# Nanobody variants against a DUF3806 domain-containing protein

Target, a DUF3806 domain-containing protein: MIEVPTKEDLRQIALSLVHAQQTIAEILHAELDGSMRDLDLIQRALDSGVIDAEAEYTIQALGIAFGKVFVNADADYDWWMIEDEYGRDPAIRYLQSSLTFHPQDILIKRIEQGESVDVTELYEGLRSQLQEIIEGGVDGI

Starting nanobody, numbered sequentially rather than by an antibody scheme: QLQLVESGGGLVQAGGSMRLSCAASRNISTFYVGWHRQAPGKQRELVAKIYETKTDYADSVKGRFTISRDNTKNTVYLQMNSLKVEDTAVYYCAALELIIFETYWGQGTQVTVSS

Predicted starting complex, target first:
């Protein structure tokens, strides 16, 4: 089920962004502003060695910050909620289509698999893949 | 974890038909699925793709190949008709789990079209 966020859902997203900002400030003495520059800051924080690979909430919060860059860059994408067998989680959705993804899971999934992460390459790859799908047509629009 | 297993490849005479299958180890009804091929000495190329009810094809196969899916069997098909020698390649199934932006690949199945 894909739903518009409630006030509480938006508060939880905001708390994740606050945590991501605190993490960036502590490690890099920098501020996230929702622009493409944030991708470099997230990369540098991950490369710092300070964030434990088991620090799931922190890594997921950086994923939410990654998602904010995506939403800020393109007005056709916005925050929604998906409720399924795994729970109720934030997602980014293209317009009112079936195209959704969980930004909080993108970084952590790769880190848990022991993969090296290139944050900017991942962002650009995701945008390119979504554009290809959109050009092929999507249901719900 | 998702496993993809292609089957149905082999030797076929030009002008013939063949159907490839890509069996998934779990439900892929929400995945973006494509068939790719790689001929010897060439780069891998997307041949056909399916997302929800939408399909698209490379120009070189349009009108001859049809991608379809059966979600009750977790299987995606590629029906190949009017085969040509230049269709000879290893064919790979790839499925993108968009929700986490992860791509899974099958091992490939050889298709050889003889003149």
């Amino acid at each position: 089920m894909i739903e518009v966020p409630t006030k509480e859902d938006l508060r939880q997203i905001a708390l994740s962004l606050v945590h991501a900002q605190q993490t960036i400030a502590e490690i890099l003495h920098a501020e996230l502003d929702g622009s493409m520059r944030d991708l470099d800051l997230i990369q540098r924080a991950l490369d710092s060695g300070v964030i434990d690979a088991e620090a799931e909430y922190t890594i997921q919060a950086l994923g939410i910050a990654f998602g904010k860059v995506f939403v800020n860059a393109d007005a056709d994408y916005d925050w929604w909620m998906i409720e399924d067998e795994y729970g109720r989680d934030p997602a980014i959705r293209y317009l009112q289509s079936s195209l959704t993804f969980h930004p909080q899971d993108i970084l952590i999934k790769r880190i848990e698999q022991g993969e090296s992460v290139d944050v900017t390459e991942l962002y650009e790859g995701l945008r390119s893949q979504l554009q290809e799908i959109i050009e092929g047509g999507v249901d719900g629009i | 974890q998702l496993q993809l297993v292609e089957s149905g490849g082999g030797l076929v005479q030009a002008g013939g038909s063949m159907r490839l299958s890509c069996a998934a180890s779990r439900n892929i009804s929400t995945f973006y699925v494509g068939w790719h091929r790689q001929a010897p000495g060439k780069q891998r190329e997307l041949v056909a793709k399916i997302y929800e009810t939408k399909t698209d094809y490379a120009d070189s196969v349009k009108g001859r190949f049809t991608i379809s899916r059966d979600n009750t069997k977790n299987t995606v098909y590629l029906q190949m008709n009017s085969l040509k020698v230049e269709d000879t390649a290893v064919y790979y199934c790839a499925a993108l789990e968009l929700i986490i932006f992860e791509t899974y690949w099958g091992q490939g199945t050889q298709v050889t079209v003889s003149s």

All structures and outcomes here are computed predictions, not laboratory measurements.

## Round 1: L98Y

The starting nanobody serves as the first template. Its CDR3 residue L98, which rests against target L99, L130 and I133, becomes tyrosine. The variant scores below the template and is dropped.

It cannot be placed on the target with confidence. A rigid ring with a polar tip may be a poor fit for this aliphatic patch.

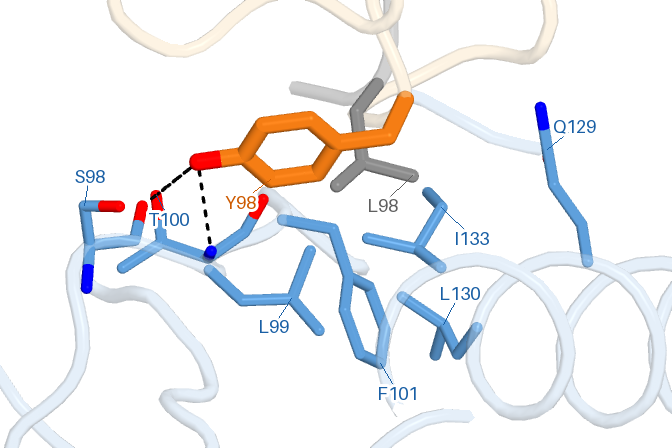
L98Y near target L99, L130 and I133, with the old side chain in gray, the new one in orange and target residues in blue. In every panel, a dashed line is a polar contact in that particular model; some don't hold up in repeat predictions, and the text doesn't count them.

## Round 2: L98W

Tryptophan replaces the same binder leucine, facing target L99, L130 and I133. This variant is predicted to bind worse, so the template stands.

Again no reliable binding arrangement emerges. Tryptophan and tyrosine are both bulky and flat, which suggests that the space is too tight for an aromatic ring.

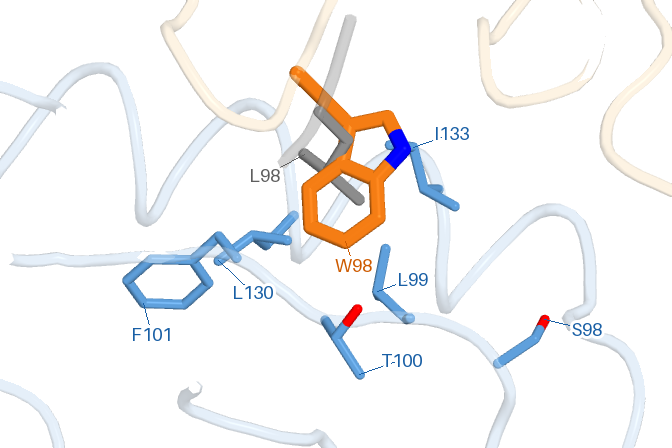
L98W beside target L99, F101, L130 and I133.

## Round 3: L98I

Binder L98, still against target L99, L130 and I133, changes to its isomer isoleucine. The design scores above the template and takes its place.

I98 keeps the contacts with target L99 and I133 but no longer touches L130. Since size and hydrophobicity hardly change, shape is the likely cause: branching next to the backbone may steady the loop or fit the patch more neatly.

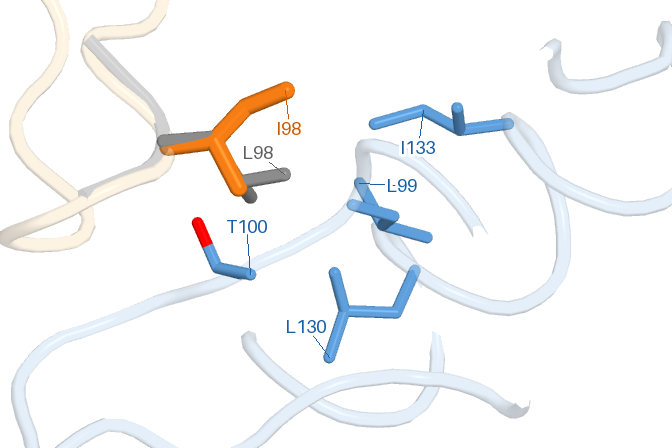
L98I with target L99, T100, L130 and I133.

## Round 4: F101W

Binder F101 in CDR3 lies among target I106, L122, G125, L126 and Q129, and its backbone hydrogen-bonds to target R110. Changing it to tryptophan is predicted to destabilize the complex severely, and phenylalanine stays.

The variant has no dependable placement on the target. Phenylalanine probably fills a hollow over target G125, which has no side chain, and the larger indole may overfill it.

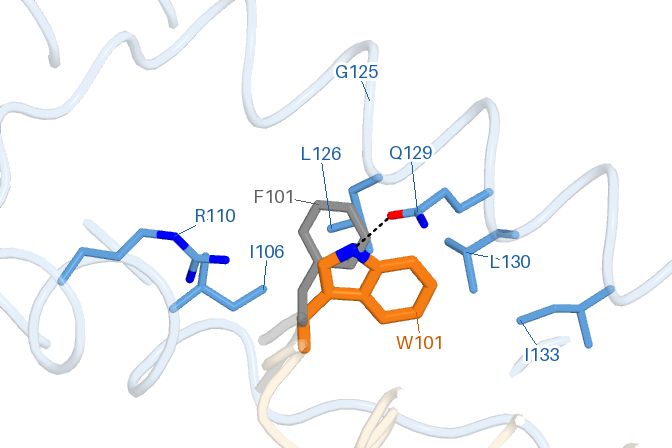
F101W among target I106, R110, G125, L126 and Q129.

## Round 5: E52N

Asparagine replaces binder E52 in CDR2. The glutamate hydrogen-bonds to target S98 and to the backbone of target D139, while lying against that aspartate despite their like charges. The variant scores about level with the template, which keeps E52.

N52 hydrogen-bonds to both partners and still touches D139, but the backbone hydrogen bond between binder I100 and target R110 disappears. Relief from charge repulsion may be offset by that loss, or the repulsion may cost little to begin with.

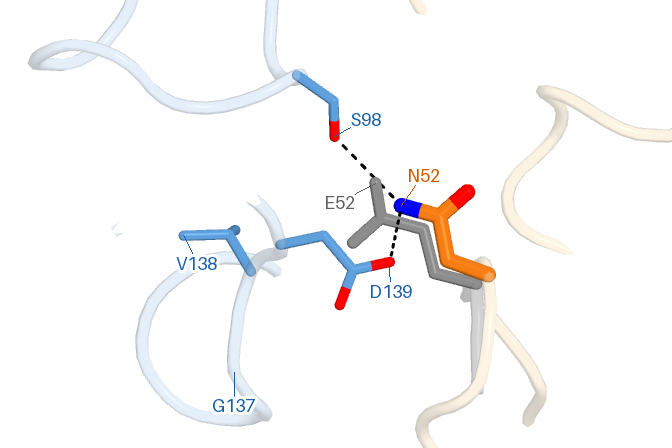
E52N next to target S98 and D139.

## Round 6: Y51H

In the current template, CDR2 residue Y51 leans on target I133. With histidine in its place, the nanobody is predicted to bind worse, and the mutation is set aside.

H51 only grazes target S98 and D139. Binder I98 gains contact with target L130, but target E132 loses its hydrogen bond from binder Y32 and its salt bridge with binder K49, and binder E52 releases target S98. The larger, more hydrophobic tyrosine ring probably helps hold these neighbors in position.

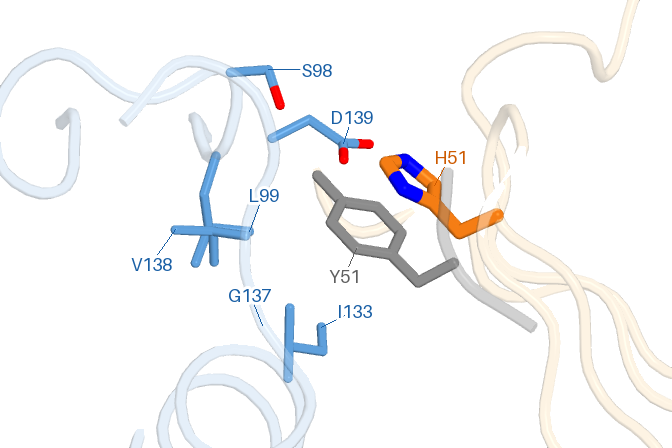
Y51H with target S98, I133 and D139.

## Round 7: E52D

Binder E52, hydrogen-bonded to target S98 and the D139 backbone, is shortened to aspartate. The result scores far below the template and is discarded.

No trustworthy complex is predicted. Asparagine is about as short and is tolerated, so length alone is an unlikely cause. The shorter side chain may hold its negative charge near target D139 with less freedom to turn away.

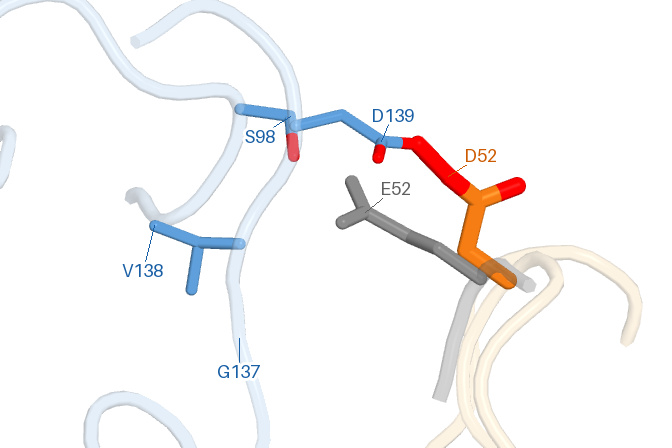
E52D near target S98, G137, V138 and D139.

## Round 8: I99A

Binder I99 in CDR3 touches target T100, F101 and H102, and forms a backbone-to-backbone hydrogen bond with H102. Trimming it to alanine is predicted to stabilize the complex, and I99A joins L98I in the template.

A99 keeps the hydrogen bond and gives up the side-chain packing, while binder F101 loses contact with target I106. The main-chain pairing seems to be what matters here, and a small side chain may let it form with less strain.

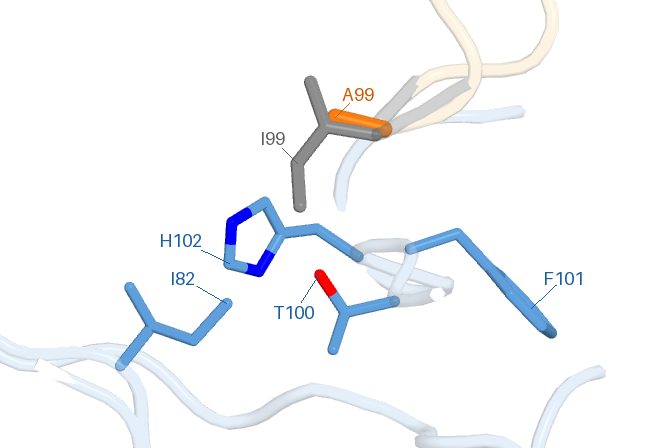
I99A alongside target T100, F101 and H102.

## Round 9: D56S

Serine replaces binder D56, a CDR2 residue with no lasting contact with the target. The variant is predicted to bind better and becomes the template.

S56 makes no steady contact either, although binder Y32 now presses against target E132. The contacts offer no direct explanation. Removing a negative charge might ease the approach to a surface carrying E132 and D139, or might subtly reshape CDR2.

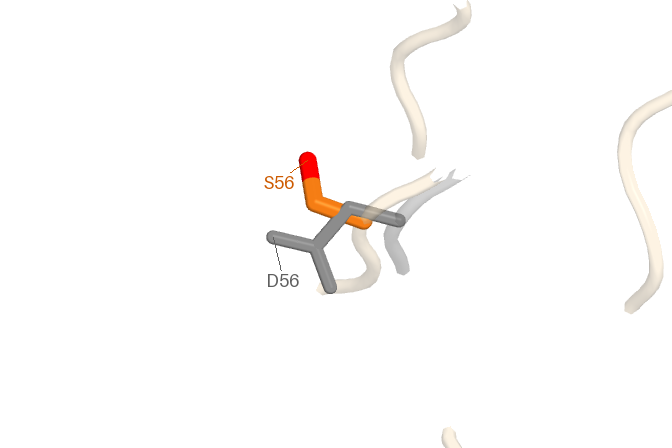
D56S, with no target residue close enough to be drawn.

## Round 10: Y51F

This mutation removes the hydroxyl from binder Y51, whose ring sits on target I133. Predicted binding is essentially unchanged, and the template retains tyrosine.

F51 stays on I133 and also reaches target V138. Taken with the histidine variant, this suggests that the six-membered ring does the useful work and the hydroxyl is dispensable.

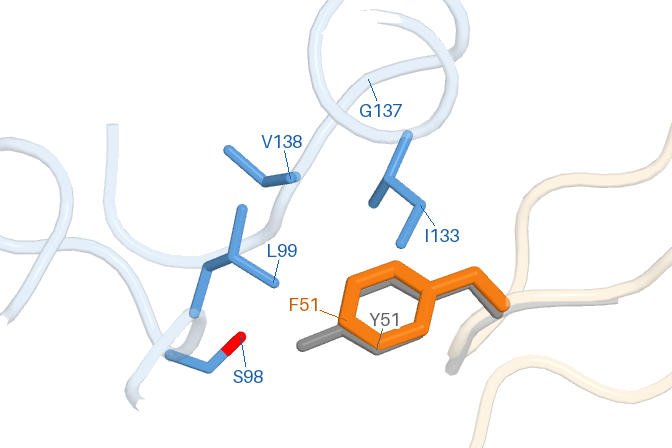
Y51F beside target L99, I133 and V138.

## Round 11: I98W

Binder I98, in contact with target L99 and I133, becomes tryptophan, this time in the presence of A99 and S56. The design scores far below the template and goes no further.

As in round 2, its position on the target is uncertain. The intervening mutations apparently open no room for a large ring, even with a smaller residue next door.

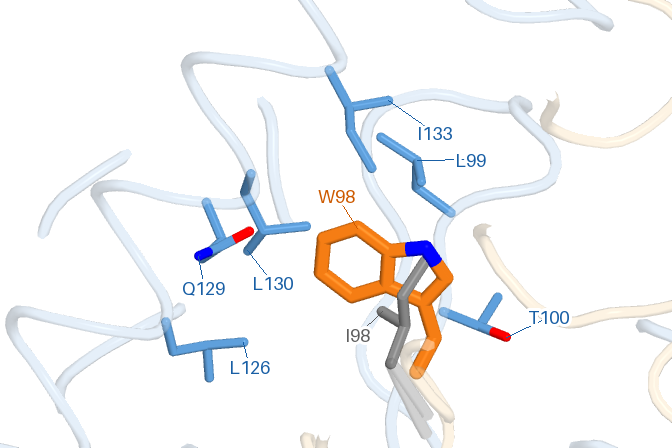
I98W among target L99, L126, L130 and I133.

## Round 12: I98M

Flexible, unbranched methionine takes the place of binder I98 against target L99 and I133. The mutation is predicted to destabilize the complex and is not kept.

M98 touches target L99 and L130 but leaves I133. Binder Y32 and K49 both lose their hold on target E132. The longer side chain may shift the nanobody along the target helix, so hydrophobicity alone does not seem sufficient.

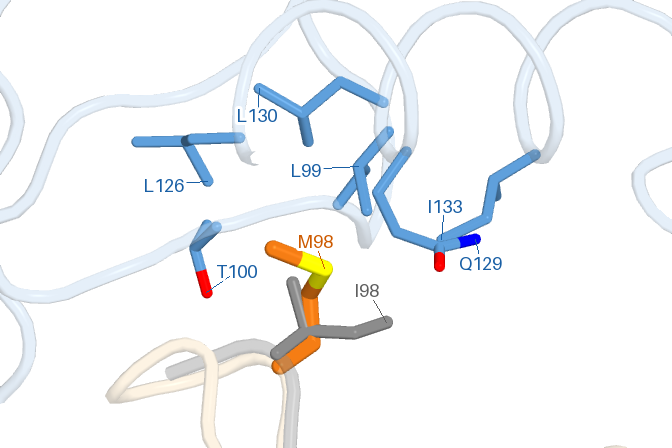
I98M with target L99, L130 and I133.

## Round 13: L96S

Binder L96 in CDR3, whose only target partner is Q129, changes to serine. The nanobody is predicted to bind much worse, and leucine remains.

No convincing bound arrangement is found. The effect is larger than the modest contact would suggest, so leucine may also support the shape of CDR3 in a way that a small polar residue cannot.

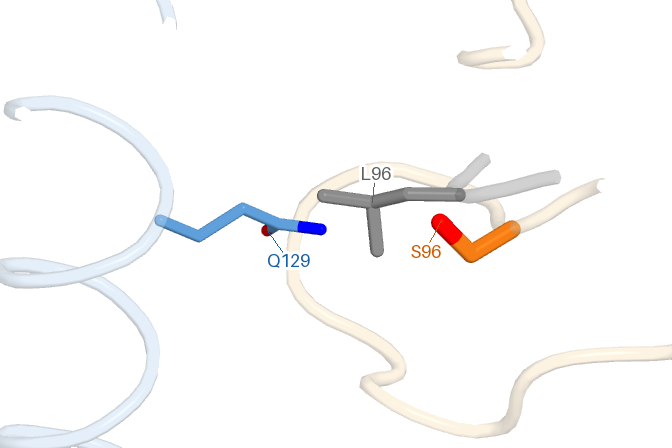
L96S opposite target Q129.

## Round 14: A99Y

Binder A99 meets the target only through its backbone hydrogen bond with H102. A tyrosine here scores far below the template, which keeps alanine.

Y99 preserves that bond and adds packing against target T100 and H102, while binder Y32 stops packing against target E132. Both isoleucine and tyrosine touch more of the target than alanine does, yet fare worse. Bulk here probably disturbs how the rest of the interface seats.

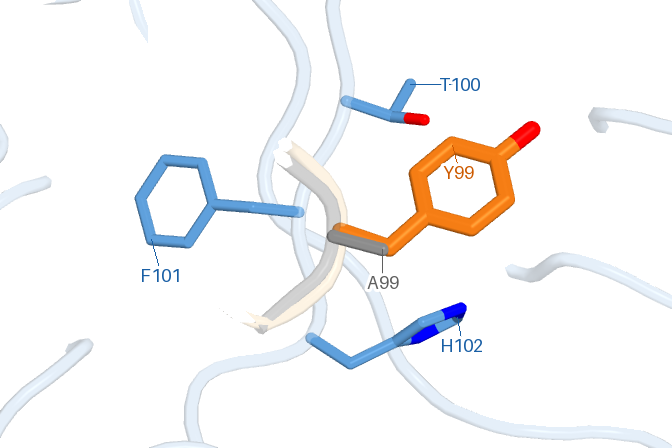
A99Y next to target T100, F101 and H102.

## Round 15: Y51P

Proline replaces binder Y51, the ring resting on target I133. This is predicted to destabilize the complex greatly, and the template is unchanged.

P51 merely brushes target G136. Binder T53 gains packing and a hydrogen bond to the backbone of target G137, and binder I98 reaches target L130. However, binder Y32 loses target E132, and binder K54 no longer lies against G137. Losing the ring while constraining the backbone probably rearranges CDR2 at a cost the new contacts cannot repay.

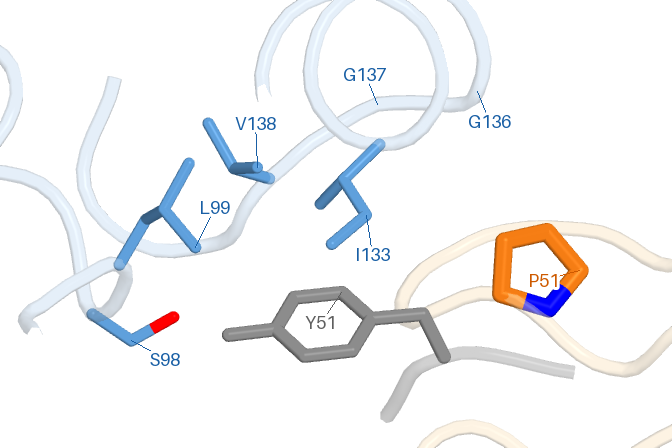
Y51P near target I133, G136 and G137.

## Round 16: Y32L

Binder Y32 in CDR1 hydrogen-bonds to target E132 and lies against both E132 and I133. With leucine there, the design scores below the template and is dropped.

L32 contacts target Q129 instead, and binder E52 loses its contacts with target D139. Leucine has no hydroxyl to offer E132, and the change at E52 suggests that the effect spreads into CDR2.

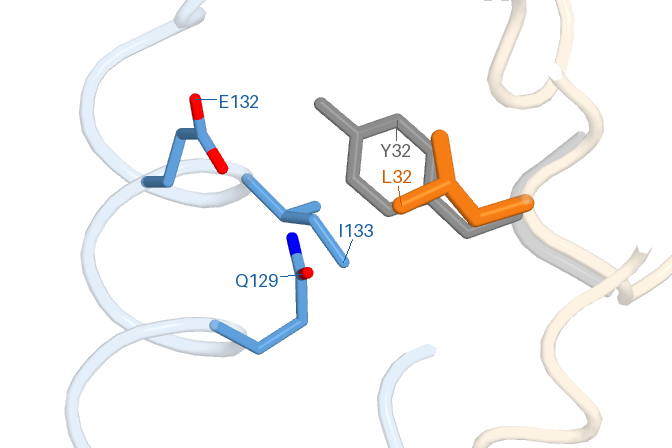
Y32L with target Q129, E132 and I133.

## Round 17: Y32V

The same binder tyrosine, spanning target E132 and I133, becomes valine. Predicted binding is worse, so Y32 stays.

V32 still touches I133 but has no contact with E132. Both aliphatic replacements give up that glutamate, which points to tyrosine's reach and hydrogen bond as the useful features.

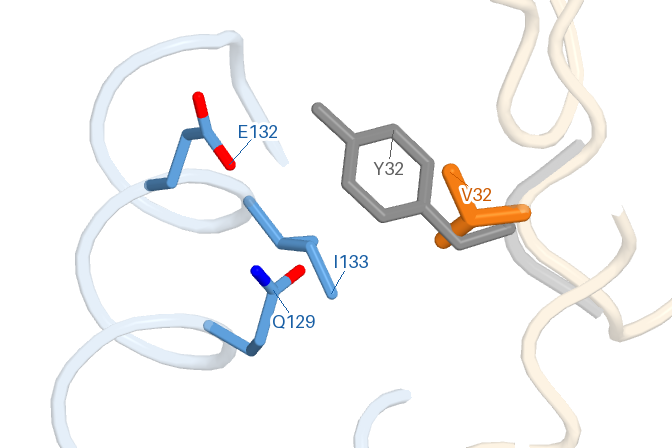
Y32V beside target Q129, E132 and I133.

## Round 18: I98T

Threonine replaces binder I98 at its contact with target L99 and I133. The variant scores below the template and is not carried forward.

T98 holds on to target L99 alone. Threonine branches like isoleucine but is smaller and polar, so branching probably helps only when enough nonpolar surface remains to reach I133.

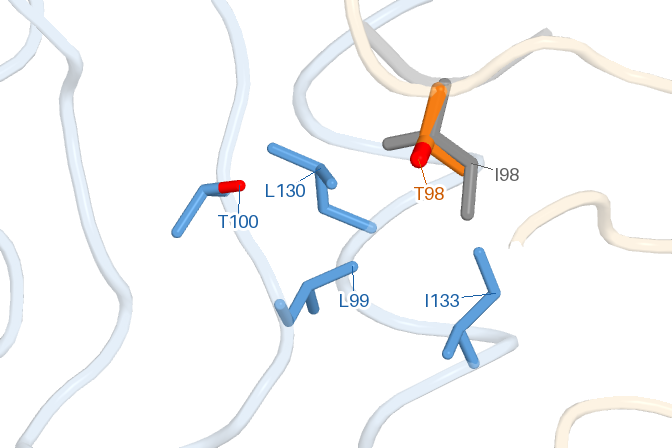
I98T near target L99, T100, L130 and I133.

## The best design and what the target favors

The best design is the template from round 9, carrying L98I, I99A and D56S. It scores far above the starting nanobody, and its interface is predicted with moderate confidence.

Final sequence: QLQLVESGGGLVQAGGSMRLSCAASRNISTFYVGWHRQAPGKQRELVAKIYETKTSYADSVKGRFTISRDNTKNTVYLQMNSLKVEDTAVYYCAALEIAIFETYWGQGTQVTVSS

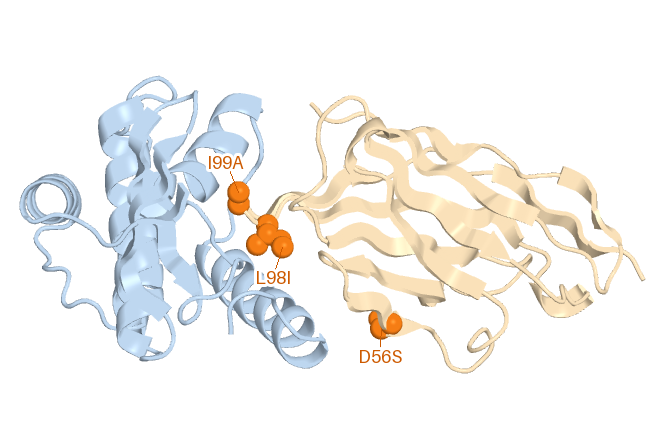
The whole final complex, with the target in pale blue, the binder in pale orange and the side chains that differ from the start as orange spheres.

In the binder's CDR3, the predictions favor closely sized hydrophobic residues. Isoleucine is the best tested choice at 98, bridging target L99 and I133, ahead of leucine, methionine, threonine and the aromatics. Position 99 favors small alanine, with its backbone paired to target H102. Phenylalanine at 101 and leucine at 96 cover the target helix around Q129, though each is compared with only one alternative.

In CDR1 and CDR2, the predictions favor tyrosine at 32 to engage target E132 and I133, and tyrosine or phenylalanine at 51 to cover I133. Position 52 accepts glutamate or asparagine as a hydrogen-bonding partner for target S98 and D139, and serine is preferred to aspartate at 56. Binder K49 and K54 form modelled salt bridges with target E132 and D139 respectively, but neither is varied.

The predictions disfavor large rings at binder positions 98 and 99, tryptophan at 101, serine at 96, aspartate at 52, histidine or proline at 51, and leucine or valine at 32. Overall, they reward side chains that fit the available space and preserve the contacts around target E132 and I133 over those that simply touch more of the target.